The target is a 4Fe-4S dicluster domain-containing protein from Candidatus Bathyarchaeota archaeon, possibly represented here by just one domain.

Target sequence: MNSNLSAAVPEPMVRLAVYPDRCRGCGLCELVCSTLHEGESRPSVSRIKVEKDRENYRFTPSVCVQCTVPKCLFACPTGAVKVDERTGAKYIDEDLCTGCGLCAEACPLASEGTVIFMHPSKGVYVKCDLCRRRSGGPACVEVCPTHAIVLHEKGGR

Starting minibinder: QNKLEIKILKVPELLDEDKVYSKHEVEEYSDMIEEVIEEDGIFDESDVFEKFEKFLEIIKKVLN

Here is the predicted structure of the unmutated complex.
């Protein structure tokens, strides 16, 4: 292969791993994520969202897994999807986002307001950024009392 | 202990996706969930207190 440009994209040192059978649907992850990113405890703006099937008592955290080949980054026409130099996290620069949605269309995991979605009031798309600006890392991992959301190391991962 | 019955009874009021929760409401919700998780018995309870302590620390630092 004579193309090396994709090999230059940094990867995050950690990614989130989700274990749905441990999840009880409490939503502490949604409260902390929305609080840190938006300044208010509002599940609809959380970058991690718990899908709830109450009839079967099944709960599934849905969040960006920080793919090794990030289709969202390559789909963005304005360069708003970037890689954070410190963490390797793919994130959306809201100042550059035009709200076109091509990132969500390209992502195999994004659906119906999860993973990569339109902010309900801002006209931009949002996604998990591994809490790139927080020295303690992903808060959803720190607070999950059932260990349904954990850190997974790069590459093995 | 009846794990299936407890599971059904222990998750009675999940978050409303569209609601904005006040600090007080978050704290009350957190206390309720902590009690439910500790009674489940399926999970490692040794760090439950630490998880909820960290949750409240983060919430209180940002919400007034």
């Amino acid at each position: 292969m004579n193309s090396n440009l994709s090999a230059a994209v940094p990867e995050p040192m950690v990614r989130l791993a989700v274990y749905p059978d441990r999840c009880r649907g409490c939503g502490l992850c949604e409260l902390v994520c929305s609080t840190l990113h938006e300044g208010e405890s509002r599940p609809s703006v959380s970058r991690i969202k718990v899908e709830k099937d109450r009839e079967n008592y099944r709960f599934t955290p849905s969040v960006c897994v920080q793919c090794t080949v990030p289709k969202c980054l390559f789909a963005c026409p304005t360069g708003a999807v970037k890689v954070d130099e410190r963490t390797g996290a793919k994130y959306i620069d809201e100042d550059l986002c035009t709200g076109c949605g091509l990132c969500a269309e390209a992502c195999p995991l994004a659906s119906e307001g999860t993973v990569i979605f339109m902010h309900p009031s801002k006209g931009v798309y949002v996604k998990c950024d591994l809490c790139r600006r927080r020295s303690g890392g992903p808060a959803c991992v720190e607070v999950c009392p059932t260990h349904a959301i954990v850190l997974h190391e790069k590459g093995g991962r | 202990q009846n794990k299936l019955e407890i599971k059904i009874l222990k998750v009675p009021e999940l978050l409303d996706e569209d609601k904005v929760y006040s600090k007080h409401e978050v704290e009350e919700y957190s206390d309720m969930i902590e009690e439910v998780i500790e009674e489940d018995g399926i999970f490692d309870e040794s760090d439950v207190f630490e998880k909820f302590e960290k949750f409240l620390e983060i919430i209180k630092k940002v919400l007034n």

All structures and binding outcomes described here are computed predictions, not measurements.

## Candidate 1: helices 2 and 3

Tyr29→Phe/Ile59→Leu in the binder is expected to reduce affinity sharply. Tyr29 hydrogen-bonds to the backbone of target Cys26 and rests against target Cys26, Leu28 and Leu31. Phenylalanine, lacking the hydroxyl, keeps only the Leu31 contact, while Leu59 meets target Thr35 just as isoleucine does. The lost hydrogen bond is the likelier cause, though the substitutions are not tested separately. The starting sequence remains the working design.

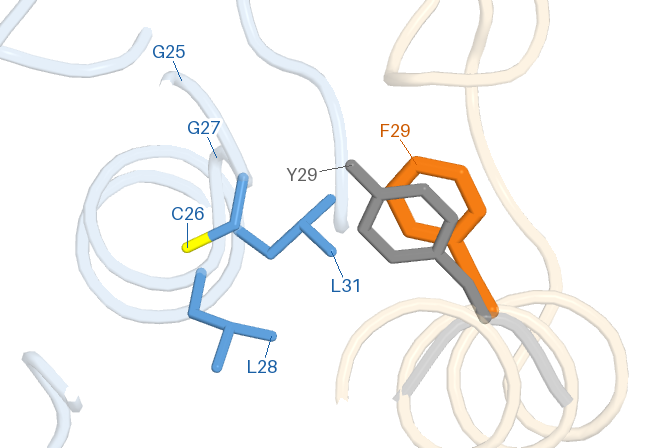
Tyr29→Phe near target Cys26, Leu28 and Leu31, with the old side chain gray, the new one orange and the target's residues blue. Throughout, dashed lines are the polar contacts of just the one model drawn; the text goes by what most predictions agree on, which may be fewer bonds.

## Candidate 2: the first loop and helix 3

Asp16→Ser/Ile58→Val is predicted to be neutral and is not kept. Binder position 16 only grazes target Pro43 with either side chain, and the smaller Val58 still reaches target Val32 and Leu36. The salt bridge from binder Asp40 to target Arg24 also disappears, with no apparent net cost.

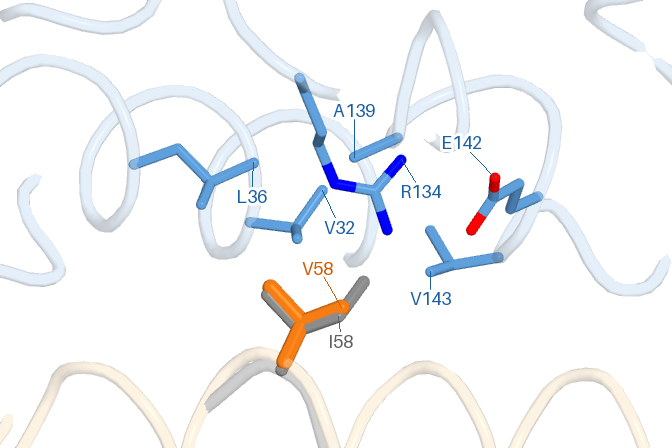
Ile58→Val beside target Val32, Leu36 and Val143.

## Candidate 3: both ends of helix 3

With Asp47→Thr/Leu63→His, predicted affinity is essentially unchanged, and so is the working design. Binder position 47 trades a hydrogen bond to target His147 for simple packing against it. Position 63 does the reverse, leaving target Thr35 to hydrogen-bond with target Ser41. The exchanges may offset each other, or both may matter little.

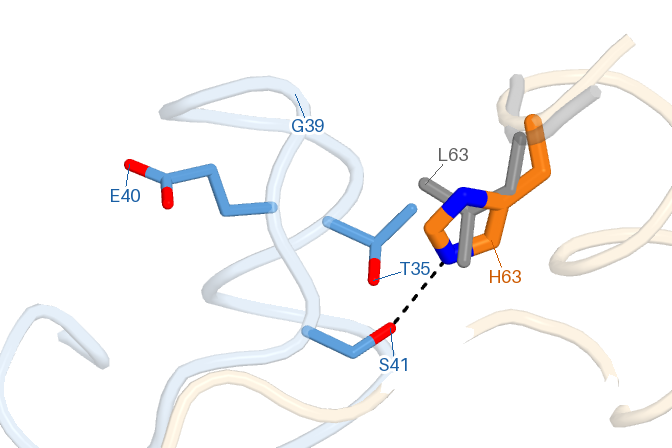
Leu63→His near target Thr35 and Ser41.

## Candidate 4: charged residues of helix 3

Asp47→Glu/Lys54→Arg is expected to enhance affinity. The longer Glu47 keeps the hydrogen bond to target His147 and also lies against that residue. Binder Arg54, like the lysine, forms a salt bridge with target Glu142 while close to the like-charged target Arg134. Elsewhere, binder Ile37 gains target Cys26 and binder Tyr29 loses target Leu28. Longer side chains of the same charge may fit this polar patch better, but neither can be credited alone. Both enter the working design.

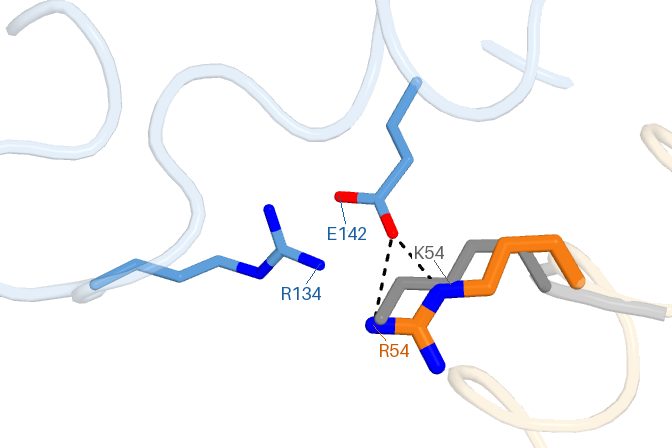
Lys54→Arg with target Arg134 and Glu142.

## Candidate 5: the two loops

The modelled interaction gets weaker with Leu15→Phe/Phe43→Ile. Binder Phe15 keeps leucine's contacts with target Gly27, Leu31 and Pro43 and adds target Glu30. Binder Ile43 gives up target Arg24 and Thr146 for Pro145. Helix 1 also rearranges its contacts, with binder Leu14 losing target Arg54 and Phe59. Extra bulk at 15 or the missing ring at 43 could be responsible, and both substitutions are dropped.

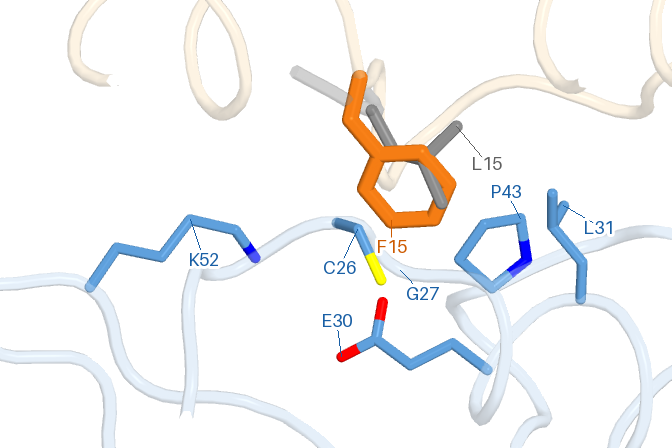
Leu15→Phe among target Gly27, Glu30, Leu31 and Pro43.

## Candidate 6: the face of helix 3

Phe55→Tyr/Ile59→Val is predicted to be deleterious and is set aside. Binder Tyr55 touches the same target residues as phenylalanine (Leu28, Leu31, Val32 and Val143), and binder Val59 keeps target Thr35 while adding Val32. The contacts do not explain the decline. One possibility is the cost of placing a hydroxyl among nonpolar side chains.

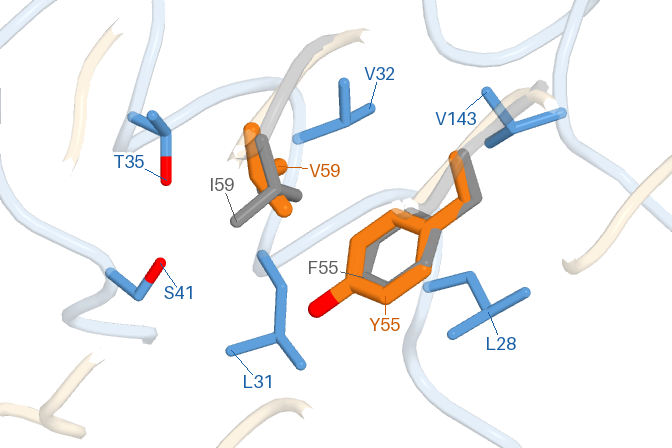
Phe55→Tyr/Ile59→Val against target Leu28, Leu31, Val32, Thr35 and Val143.

## Candidate 7: where helix 1 meets the loop

Predicted affinity decreases steeply with Leu14→Lys/Leu15→His. Binder Leu14 lies against target Lys52, Arg54 and Phe59, whereas lysine hardly reaches the two basic residues and loses Phe59. Binder His15 gains a hydrogen bond to target Glu30 and keeps Pro43, but leaves Gly27 and Leu31. Lost hydrophobic packing, perhaps with charge repulsion at 14, plausibly outweighs the new bond. The leucines stay.

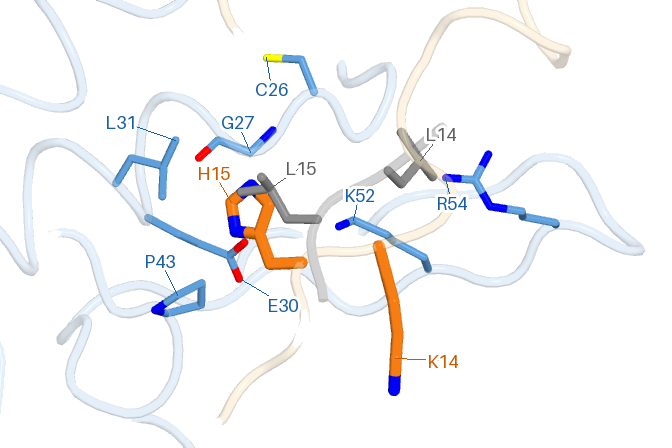
Leu14→Lys/Leu15→His near target Glu30, Leu31, Pro43, Lys52 and Arg54.

## Candidate 8: loop position 16

The Asp16→Trp candidate is less likely to bind, by the model, and is discarded. Aspartate makes little contact, while tryptophan settles against target Lys52 and Arg54, and binder Asp18 gains polar bonds to target Arg42 and Ser44. However, binder Leu14 loses target Arg54 and Phe59, and binder Glu17 loses its backbone hydrogen bond with target Ser44. Since serine was tolerated here in candidate 2, the bulky ring disturbing its neighbors is a likelier cause than the lost charge.

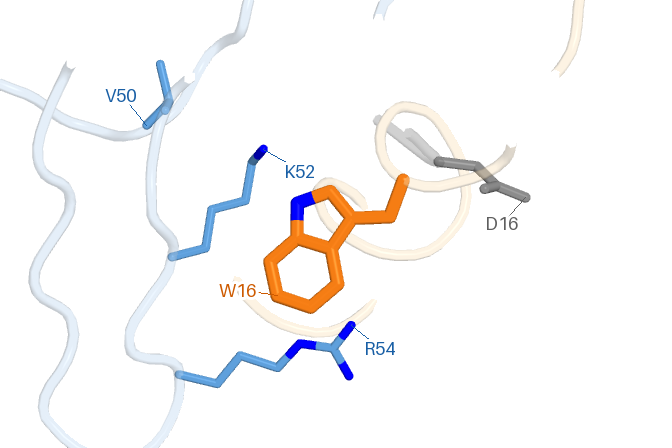
Asp16→Trp beside target Lys52 and Arg54.

## Candidate 9: loop position 19

Lys19→Glu leaves predicted affinity about the same and is not adopted. Either side chain only brushes target Ser41, Arg42 and Pro43. Despite the nearby arginine, reversing the charge creates no salt bridge.

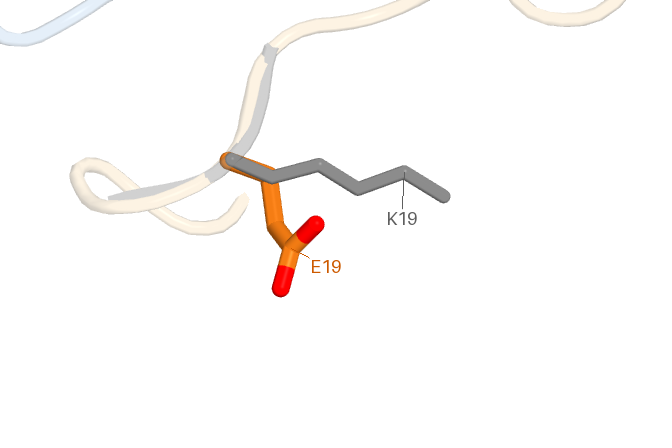
Lys19→Glu, with no target residue near enough to be drawn.

## Candidate 10: helix 3 position 52

Phe52→Thr is predicted to be neutral. The binder's ring covers target Leu28 and Pro145, whereas threonine scarcely reaches Leu28. Its neighbors appear to compensate: binder Tyr29 and Ile33 pick up Leu28, and binder Ile37 moves from target Cys26 to Pro145. The working design keeps phenylalanine.

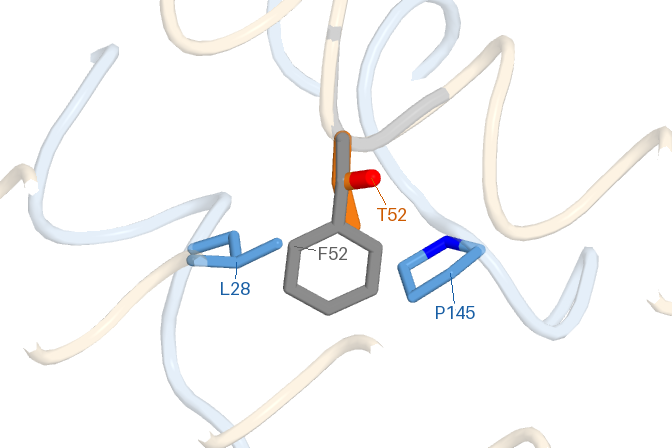
Phe52→Thr next to target Leu28 and Pro145.

## Candidate 11: position 19 again

Lys19→Gln makes no appreciable difference to the modelled interaction and is not retained. Glutamine stays at the fringe of target Ser41, Arg42 and Pro43, although binder Val11 gains a backbone hydrogen bond to target Arg54. Positive, negative and uncharged residues fare alike at 19, suggesting that this side chain contributes little.

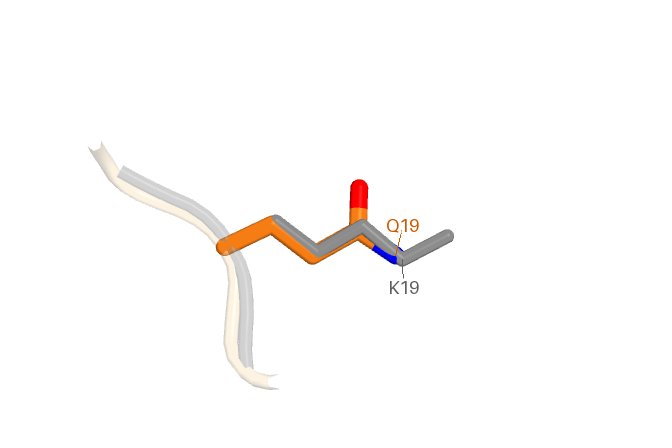
Lys19→Gln, with no target residue within drawing distance.

## Candidate 12: helix 3 position 51

Lys51→Tyr is expected to reduce affinity. Binder Lys51 hydrogen-bonds to the backbone of target Val141 and Glu142 while lying along Val143, Cys144 and Pro145. Tyrosine preserves that packing and hydrogen-bonds to target His147, but loses the backbone bonds, and binder Phe43 loses target Arg24. Carbonyls at the end of a target helix suit a positively charged amine, which probably explains why the ring is a poor replacement. Lysine stays.

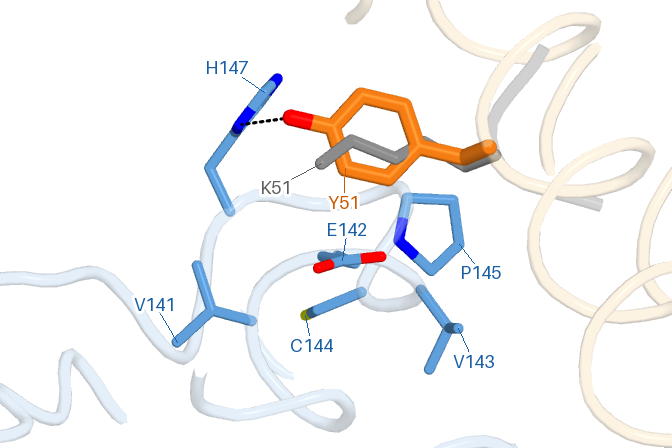
Lys51→Tyr alongside target Val141, Glu142, Pro145 and His147.

## Candidate 13: helix 1 position 12

With Pro12→Ile, predicted affinity increases. Binder Pro12 makes a backbone hydrogen bond to target Arg54, whereas isoleucine nestles against target Gly25 and Phe59. Helix 1 engages differently, with binder Leu9 taking over target Arg54 and Phe59 from binder Leu14. The gain may come from the new nonpolar packing, from relieving proline's constraint on the helix, or both. Ile12 joins Glu47 and Arg54 in the working design.

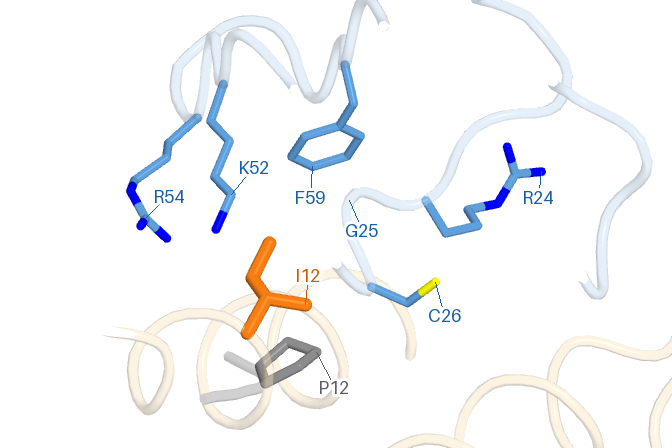
Pro12→Ile near target Gly25, Arg54 and Phe59, with the old binder laid onto the new pose.

## Candidate 14: helices 1 and 3

Glu5→Arg/Val48→Ile has no clear effect on predicted affinity and is not carried forward. Binder position 5 leans on target Tyr57 with either charge, presumably through the side chain's aliphatic part. Position 48 remains at the very edge of target Pro145.

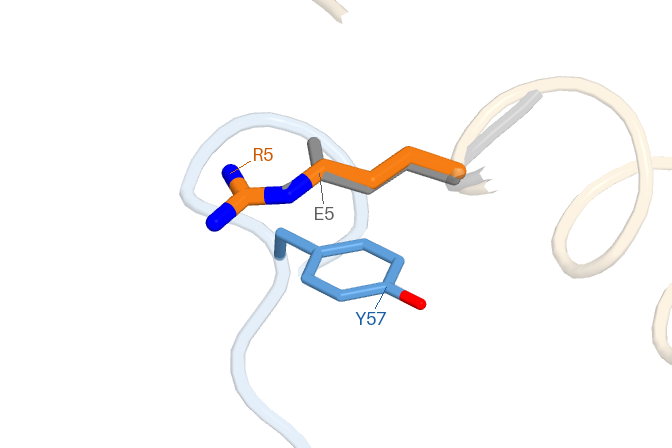
Glu5→Arg beside target Tyr57.

## Candidate 15: positions 12 and 55

The modelled interaction gets much weaker with Ile12→Tyr/Phe55→Val. Binder Tyr12 loses target Phe59 and only skims Gly25, Lys52 and Arg54. The smaller binder Val55 keeps target Leu28, Val32 and Val143 but no longer reaches Leu31, and binder Phe43 loses target Arg24. A ring may fit poorly at 12 while valine underfills the site at 55, though their shares are unknown. Neither is kept.

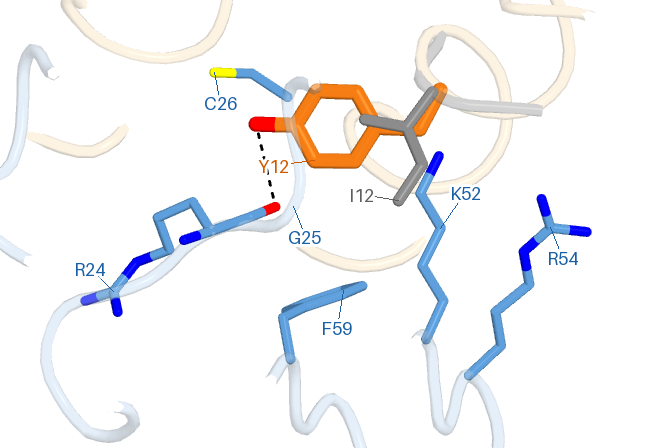
Ile12→Tyr near target Gly25, Lys52, Arg54 and Phe59.

## Candidate 16: loop position 17

Glu17→Lys is predicted to be neutral and is not adopted. Binder residue 17 hydrogen-bonds with target Ser44 backbone to backbone, so the bond survives the charge reversal.

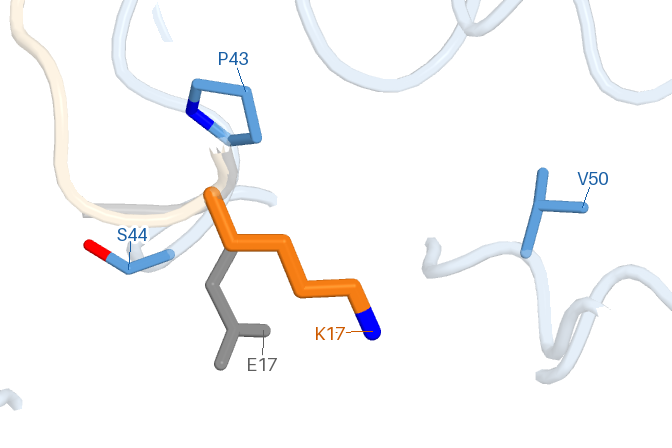
Glu17→Lys near target Pro43 and Ser44.

## The resulting design

The best design is candidate 13, which carries Pro12→Ile/Asp47→Glu/Lys54→Arg. Its interface is modelled with confidence, and it is predicted to bind more strongly than the starting sequence.

Final sequence: QNKLEIKILKVIELLDEDKVYSKHEVEEYSDMIEEVIEEDGIFDESEVFEKFERFLEIIKKVLN

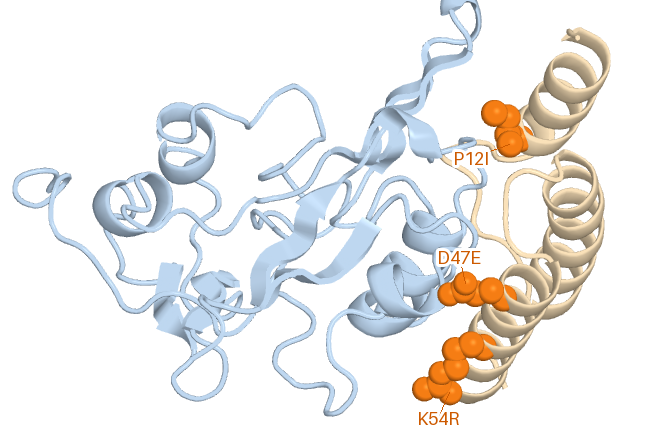
The whole final complex, with the target pale blue, the binder pale orange and the side chains that differ from the start as orange spheres.

## What this target wants

The predictions favor nonpolar coverage of target Leu28, Leu31, Val32 and Val143 by binder Phe55, with Leu15 beside target Leu31 and aliphatic residues at binder positions 58 and 59 along target Val32, Thr35 and Leu36. On helix 1, they favor Ile12 against target Gly25 and Phe59, accompanied by Leu9.

They also favor polar groups that reach the target's backbone: binder Tyr29 at Cys26, and binder Lys51 at Val141 and Glu142. Binder Glu47 and Arg54 are preferred as a pair, facing target His147 and Glu142 respectively. The first loop's backbone hydrogen bonds, from binder residues 17 and 21 to target Ser44 and Ser41, look worth preserving.

The model disfavors tryptophan at binder position 16 and tyrosine at 51. On evidence from paired substitutions only, it also argues against removing the Tyr29 hydroxyl, making 14 and 15 polar, placing a ring at 12 or 15, and replacing Phe43 or Phe55. Binder positions 5, 17, 19, 48, 52 and 63 tolerate the changes tried. Added contacts alone do not ensure a predicted gain, especially when they displace existing packing or backbone hydrogen bonds.